# Antibody variants against an iron-sulfur cluster assembly accessory protein

The target was an iron-sulfur cluster assembly accessory protein from Pseudomonadota.

Target sequence: MFTVTPAAAEQIIKSAREGQMEGMPLRIAARRETDGSIQYAMGFADETTENDLTFSESGVTIVIAPSSIDLLNGCTLDYVQLDDGEYNFIFLNPNDPNYTPPPADDSGTEHAL

Starting antibody Fv, numbered sequentially along each chain: VH: QVQLVQSGAEVKKPGASVKVSCKAFGYTSAFQSIHWVRQAPGQGLEWVGWIKPLNGSTNYAQKFQGRVTMTRDTSISTAYMELSRLRSDDTAVYYCARRDTRNLNSEIWGQGTMVTVSS VL: DIQMTQSPSSVSASVGDRVTIACRASESIGSYLNWYQQRPGKAPQLLIYAASKLASGVPSRFSGSGSGTDFTLTINSLQPEDFATYYCQQRGGKSATFGGGTKLEIK

Here is the predicted structure of the unmutated complex.
Amino acid sequence: MFTVTPAAAEQIIKSAREGQMEGMPLRIAARRETDGSIQYAMGFADETTENDLTFSESGVTIVIAPSSIDLLNGCTLDYVQLDDGEYNFIFLNPNDPNYTPPPADDSGTEHAL
Amino acid sequence: QVQLVQSGAEVKKPGASVKVSCKAFGYTSAFQSIHWVRQAPGQGLEWVGWIKPLNGSTNYAQKFQGRVTMTRDTSISTAYMELSRLRSDDTAVYYCARRDTRNLNSEIWGQGTMVTVSS
Amino acid sequence: DIQMTQSPSSVSASVGDRVTIACRASESIGSYLNWYQQRPGKAPQLLIYAASKLASGVPSRFSGSGSGTDFTLTINSLQPEDFATYYCQQRGGKSATFGGGTKLEIK
């Protein structure tokens, strides 16, 4: 199951409002590379197909193409401040070999991206 | 796998405008900021600003406020930087850059676009 | 915008030497500082992020330290490929300003 944290949902809605794209679905894509890593993409899109996985979470409509469903299963989308100071979306994805779960008393750092 | 390809060199007269493009090839995230950085011949790096491709929001260096406009077209994975009222000290190589979506420990830079402003 | 002061502006050194380059921010930026290497005619490459963390593929002879306003890049046992220009960049605010650069030349 793909999930979206409250922080991520809030930022997606704010981003849609700021860009005058309220109500547009957020397409999320993933592709496994030859070295085993996962490359992610997301963007607001106005086109879907009947084979897409579509669902709503916290007021955001999410669209995932069939080729991405298995790679994103168990993934959580979060919005955090990264080590370089920039706020960014991150994919907490157990299927990604670059993913390192956060330590119990350290948060928001050392996450795989 | 992700590659940033910029538009070709430009020669402009003072007072004109220039629009440089930066097209992403490969799998990209629309939420990653695209930074524009310039470098005059023999000089250091100068940050111009960033744009968030997802919603088009921008932040410009104070020096360029009122003269720079950054835009994007997500349908063709392309970001643009337009600089107006050009003067000779705007002669520089202009780079676009972004974070690698697979690994925050690296960045991807375009090849650079030379803009020459001369009368 | 936060100003970054970088020193020295140039340094001459030999293969095998240890070199230290300094960078100072006009206000505290925490640990949000990057170091870049630029070879002539090429785009810059990220060396160090978050003041002290090595970018992917960067040799361990490079190291960064500091926090707040004062930062250093150290290159141990210089190699021929290390002769380049080095820049710091702050990421502590909305802007991302660079230092003036340090040119590292072969003696």

All structures and binding effects described here were inferred by computation, not observed in experiments.

1. The first mutant was heavy-chain Y27W, in CDR-H1, where the tyrosine lay across target strand residues A29, A30, R31, Q39, Y40 and A41. It was a poorer predicted binder than the starting design. The tryptophan could not be placed reliably, but its larger ring may have been an awkward fit.

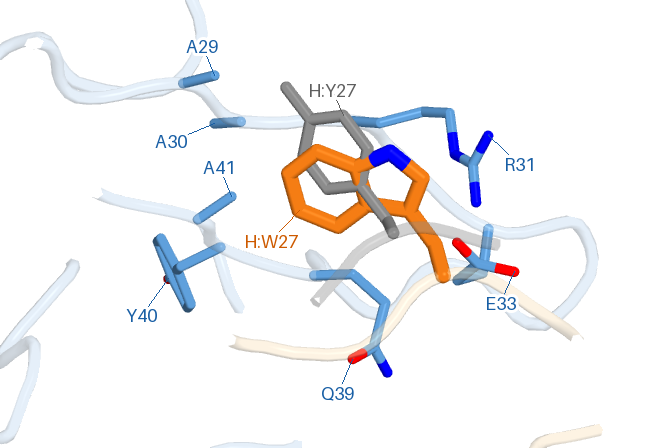
Heavy-chain Y27W, with the old side chain in gray, the new one in orange, and target residues including R31, Q39 and Y40 in blue. In every panel, a dashed line is a polar contact in that particular model; the text goes by what most predictions agree on, which may be fewer bonds.

2. Heavy-chain F31M replaced a CDR-H1 ring that nestled against the target's hydrophobic L26, M42 and F89. The change was predicted to be neutral and was not kept. Methionine still reached target M42 and F89, although the L26 contact and some neighboring interactions disappeared. Its similarly greasy side chain was apparently an adequate substitute.

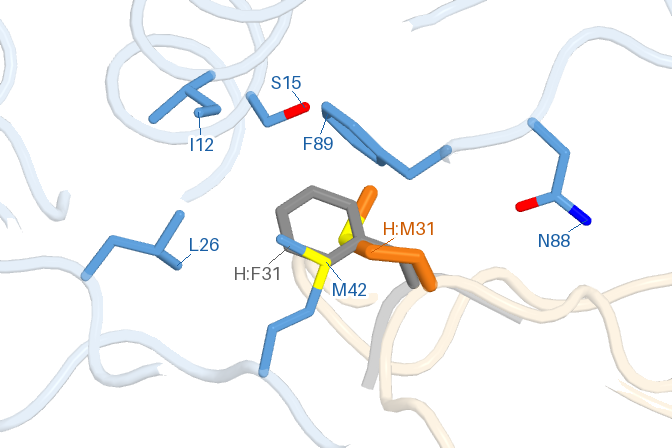
Heavy-chain F31M beside target L26, M42 and F89.

3. In CDR-L1, light-chain Y32H altered a tyrosine resting on target D83, D84 and G85. Predicted binding stayed about level, so tyrosine remained. Histidine sat against target D84 and G85 and hydrogen-bonded to the backbone of D83 and G85, suggesting that either ring could cover this acidic stretch.

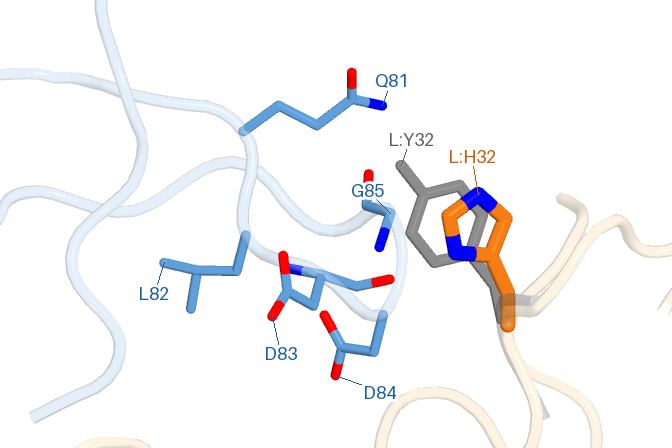
Light-chain Y32H with target D83, D84 and G85.

4. Light-chain R91L put leucine in place of a CDR-L3 arginine that formed salt bridges with target D84 and E86. The result was a large predicted loss. The leucine's position was uncertain, but an uncharged side chain cannot pair with those carboxylates, which was the likely cost.

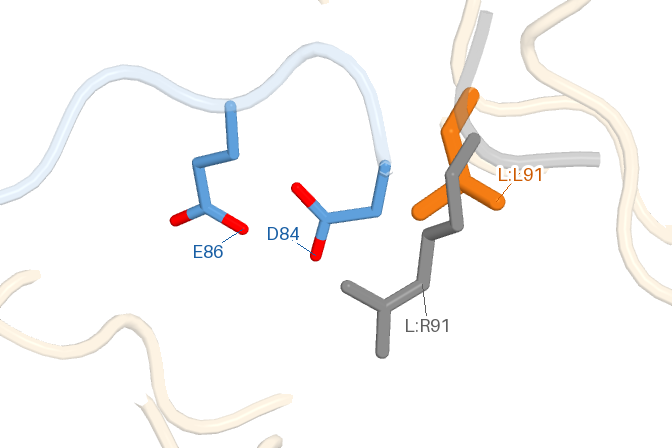
Light-chain R91L with target D84 and E86.

5. Heavy-chain L104F changed a CDR-H3 leucine in contact with target L82 and L113. This mutant was expected to be a weaker binder. No dependable placement emerged for phenylalanine, so poor accommodation of its rigid ring was only a possible explanation.

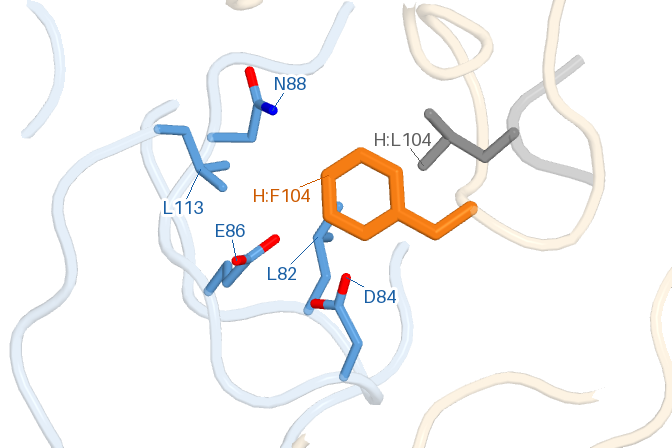
Heavy-chain L104F near target L82 and L113.

6. Heavy-chain K52F replaced a CDR-H2 lysine that only grazed target Y79. It was predicted to be strongly deleterious. The model left the new ring's position unsettled, and the lysine's faint contact did not explain so large an effect.

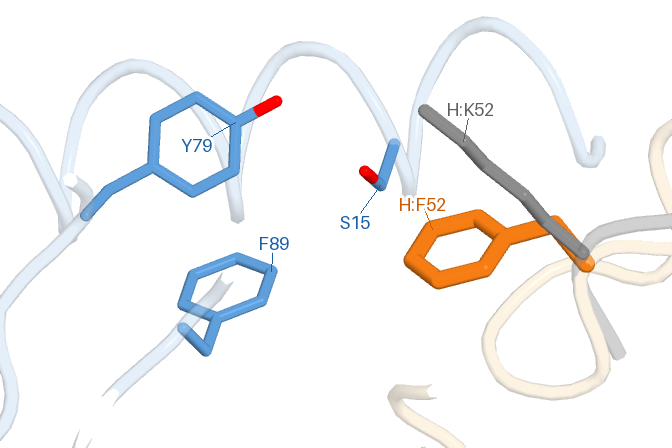
Heavy-chain K52F with target S15, Y79 and F89.

7. Heavy-chain A30M lengthened a CDR-H1 residue whose backbone hydrogen-bonded to that of target M42. The mutant was a far better predicted binder and became the best design so far. Methionine preserved the bond and reached target M21 and G43, while heavy-chain N55 settled against target E18. The longer side chain probably covered surface that alanine could not reach.

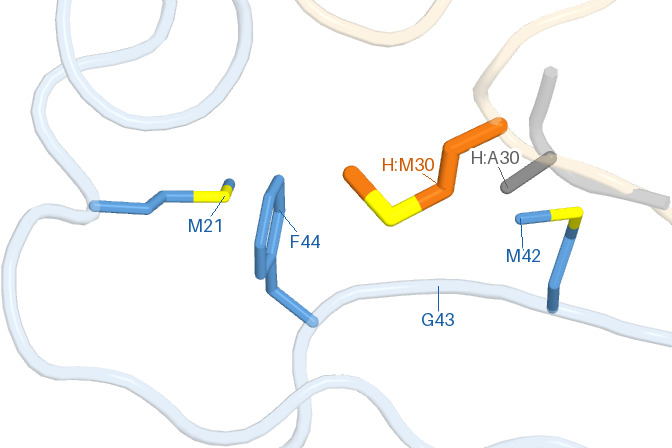
Heavy-chain A30M beside target M21, M42 and G43.

8. With that methionine carried forward, heavy-chain R102N shortened a CDR-H3 arginine that paired with target D35, leaned on I38 and Q39, and made a backbone hydrogen bond to N98. A predicted loss followed. Asparagine touched target Q39 and bonded to the Y40 backbone, but the salt bridge was gone, as were several contacts elsewhere. Arginine's reach and charge may both have mattered.

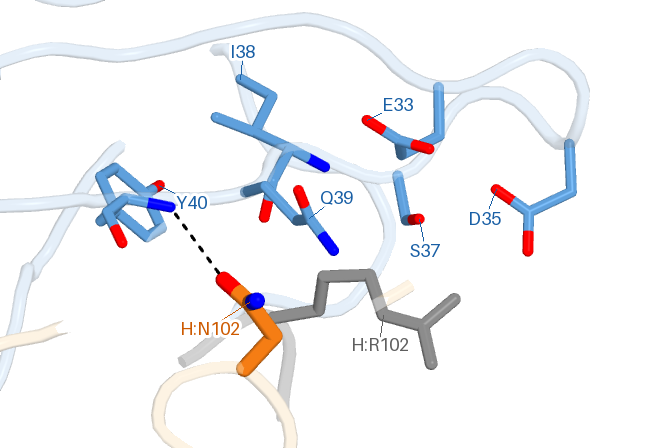
Heavy-chain R102N with target D35, I38, Q39 and Y40.

9. Light-chain Y32A substituted alanine for the tyrosine lying over target D83, D84 and G85. It was a poorer predicted binder than the best design so far. Alanine merely brushed target D84. Together with the histidine result, this suggested that the position needed enough side chain to cover the stretch.

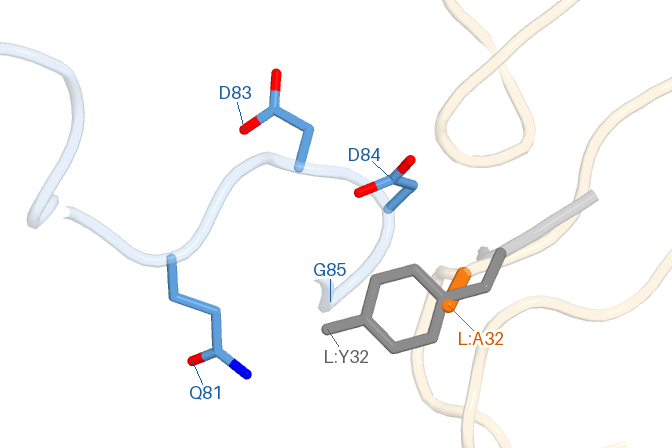
Light-chain Y32A with target D83, D84 and G85.

10. Heavy-chain E107Y changed a CDR-H3 glutamate that had no consistent contact with the target. The change was predicted to be beneficial and joined heavy-chain A30M in the best design so far. Tyrosine only skimmed target D84 and E86, and the salt bridges from heavy-chain R102 to target D35 and from light-chain R91 to target D84 were lost. The contacts did not explain the gain, though removing a negative charge near an acidic patch might have helped.

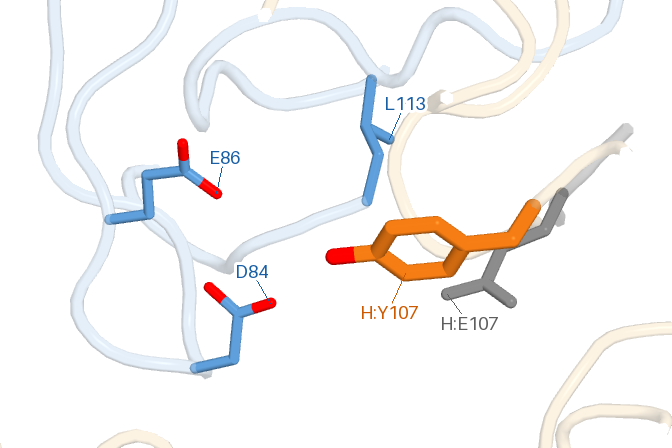
Heavy-chain E107Y with target D84, E86 and L113.

11. Heavy-chain Y27V placed a small, branched residue where tyrosine spanned target A29 to R31 and Q39 to A41. The mutant was expected to be a much weaker binder. Valine touched only the latter strand, and hydrogen bonds from heavy-chain T28 to target M42 and from heavy-chain D100 to target Q39 vanished. Since tryptophan also fared worse, the site seemed to favor tyrosine's particular size and shape.

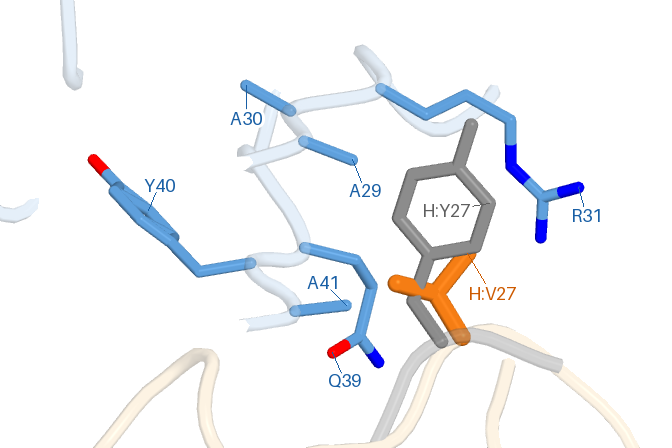
Heavy-chain Y27V with target A29 to R31 and Q39 to A41.

12. Next door, heavy-chain T28S removed a methyl group from a residue that shared a backbone hydrogen bond with target M42. This was predicted to be deleterious. Serine lost the bond and made only glancing contact with target Y40, A41 and M42. Threonine's branching may have held the loop in a shape suited to backbone pairing.

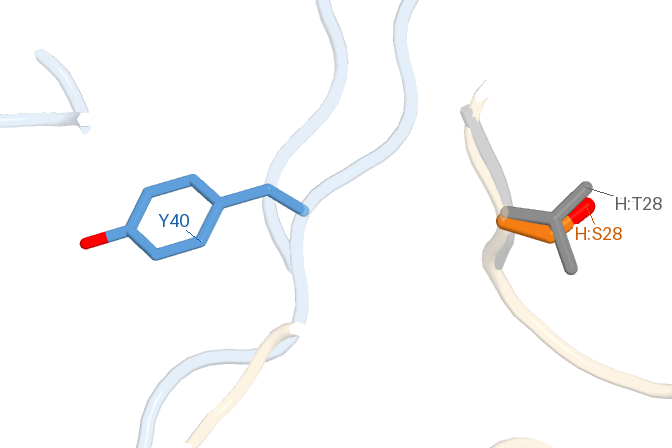
Heavy-chain T28S beside target Y40.

13. Heavy-chain M30I exchanged the methionine that touched target M21 and G43 and bonded to the M42 backbone. There was no clear predicted gain or loss, and methionine stayed. Isoleucine kept the backbone bond and met target G43 and F44, implying that reaching M21 was dispensable.

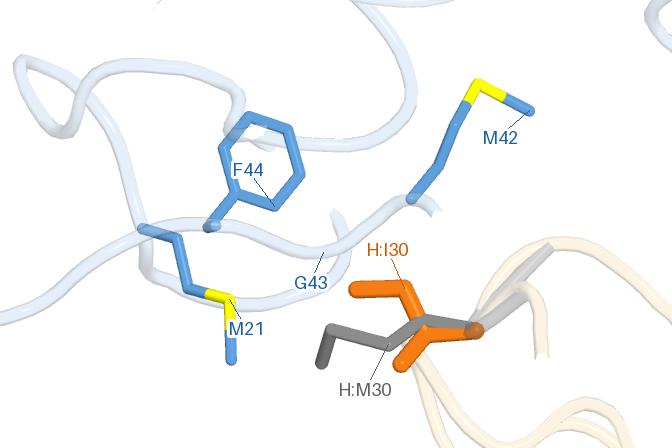
Heavy-chain M30I with target M21, M42, G43 and F44.

14. Heavy-chain M30D put a negative charge at the same spot, beside target M21, M42 and G43. It too was predicted to be neutral and was set aside. Aspartate retained the bond to target M42 and the contact with G43. Methionine, isoleucine and aspartate all reached that glycine while alanine did not, so covering it plausibly mattered more than hydrophobicity.

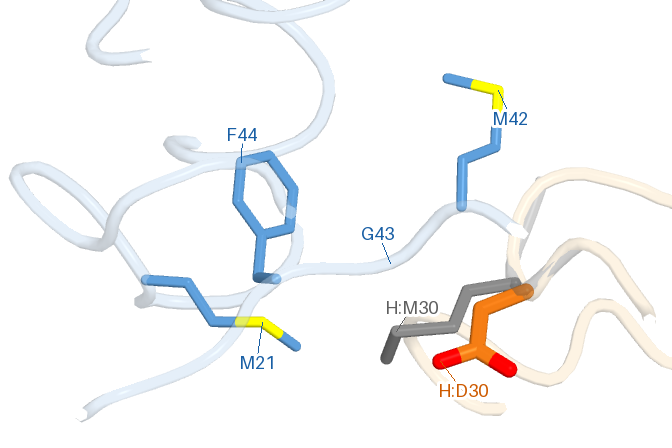
Heavy-chain M30D with target M21, M42, G43 and F44.

15. In CDR-H2, heavy-chain L54Y replaced a leucine lying against target S15 and F44. The mutant was expected to be a stronger binder and became the best design so far. Tyrosine rested on target helix residues S15 and E18 and hydrogen-bonded to E18, as did heavy-chain N55. Light-chain R91 also regained its bridge to target D84. A ring tipped with a hydroxyl probably suited this polar helix face.

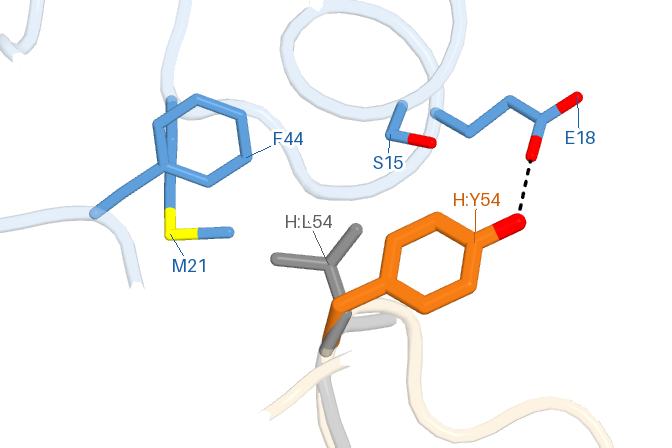
Heavy-chain L54Y with target S15, E18 and F44.

16. Light-chain R91K substituted lysine for the arginine paired with target D84 and E86. Predicted binding was essentially unchanged, and arginine was retained. Lysine made the same salt bridges. Set against the leucine result, this pointed to positive charge as the feature that counted.

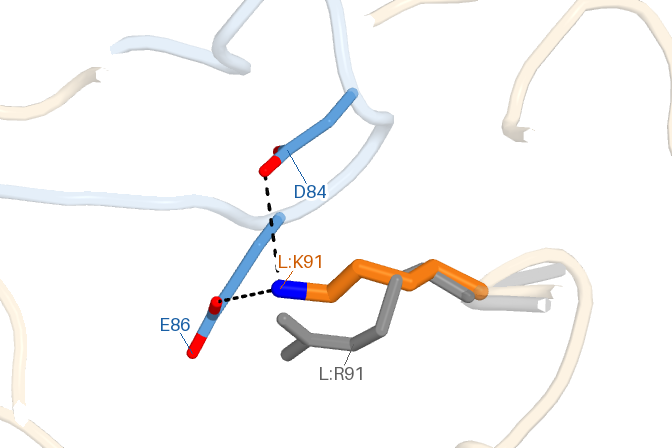
Light-chain R91K with target D84 and E86.

The best design overall carried heavy-chain A30M, L54Y and E107Y. It was a far better predicted binder than the starting design, and its interface was modelled with confidence.

Final sequence: VH: QVQLVQSGAEVKKPGASVKVSCKAFGYTSMFQSIHWVRQAPGQGLEWVGWIKPYNGSTNYAQKFQGRVTMTRDTSISTAYMELSRLRSDDTAVYYCARRDTRNLNSYIWGQGTMVTVSS VL: DIQMTQSPSSVSASVGDRVTIACRASESIGSYLNWYQQRPGKAPQLLIYAASKLASGVPSRFSGSGSGTDFTLTINSLQPEDFATYYCQQRGGKSATFGGGTKLEIK

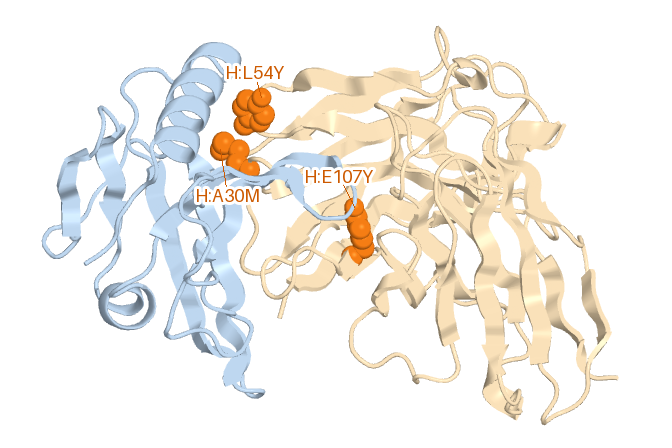
The final complex, with the target in pale blue, the binder in pale orange, and heavy-chain A30M, L54Y and E107Y as orange spheres.

Along the target's strands, the predictions favored a closely fitted CDR-H1. That meant tyrosine at heavy-chain 27, threonine at 28 with its backbone paired to target M42, and a side chain at heavy-chain 30 large enough to reach target G43. Either phenylalanine or methionine served at heavy-chain 31, against target M42 and F89. At the helix, tyrosine was preferred at heavy-chain 54, where it could hydrogen-bond to target E18.

Around the target's acidic stretch from D83 to E86, the predictions favored a positive charge at light-chain 91, a ring at light-chain 32, and tyrosine over glutamate at heavy-chain 107. They also favored keeping heavy-chain K52, R102 and L104. The changes to avoid were removing the charge at light-chain 91, trimming side chains that covered broad surfaces, and adding aromatic bulk indiscriminately: tryptophan at heavy-chain 27 and phenylalanine at heavy-chain 52 or 104 all brought predicted losses.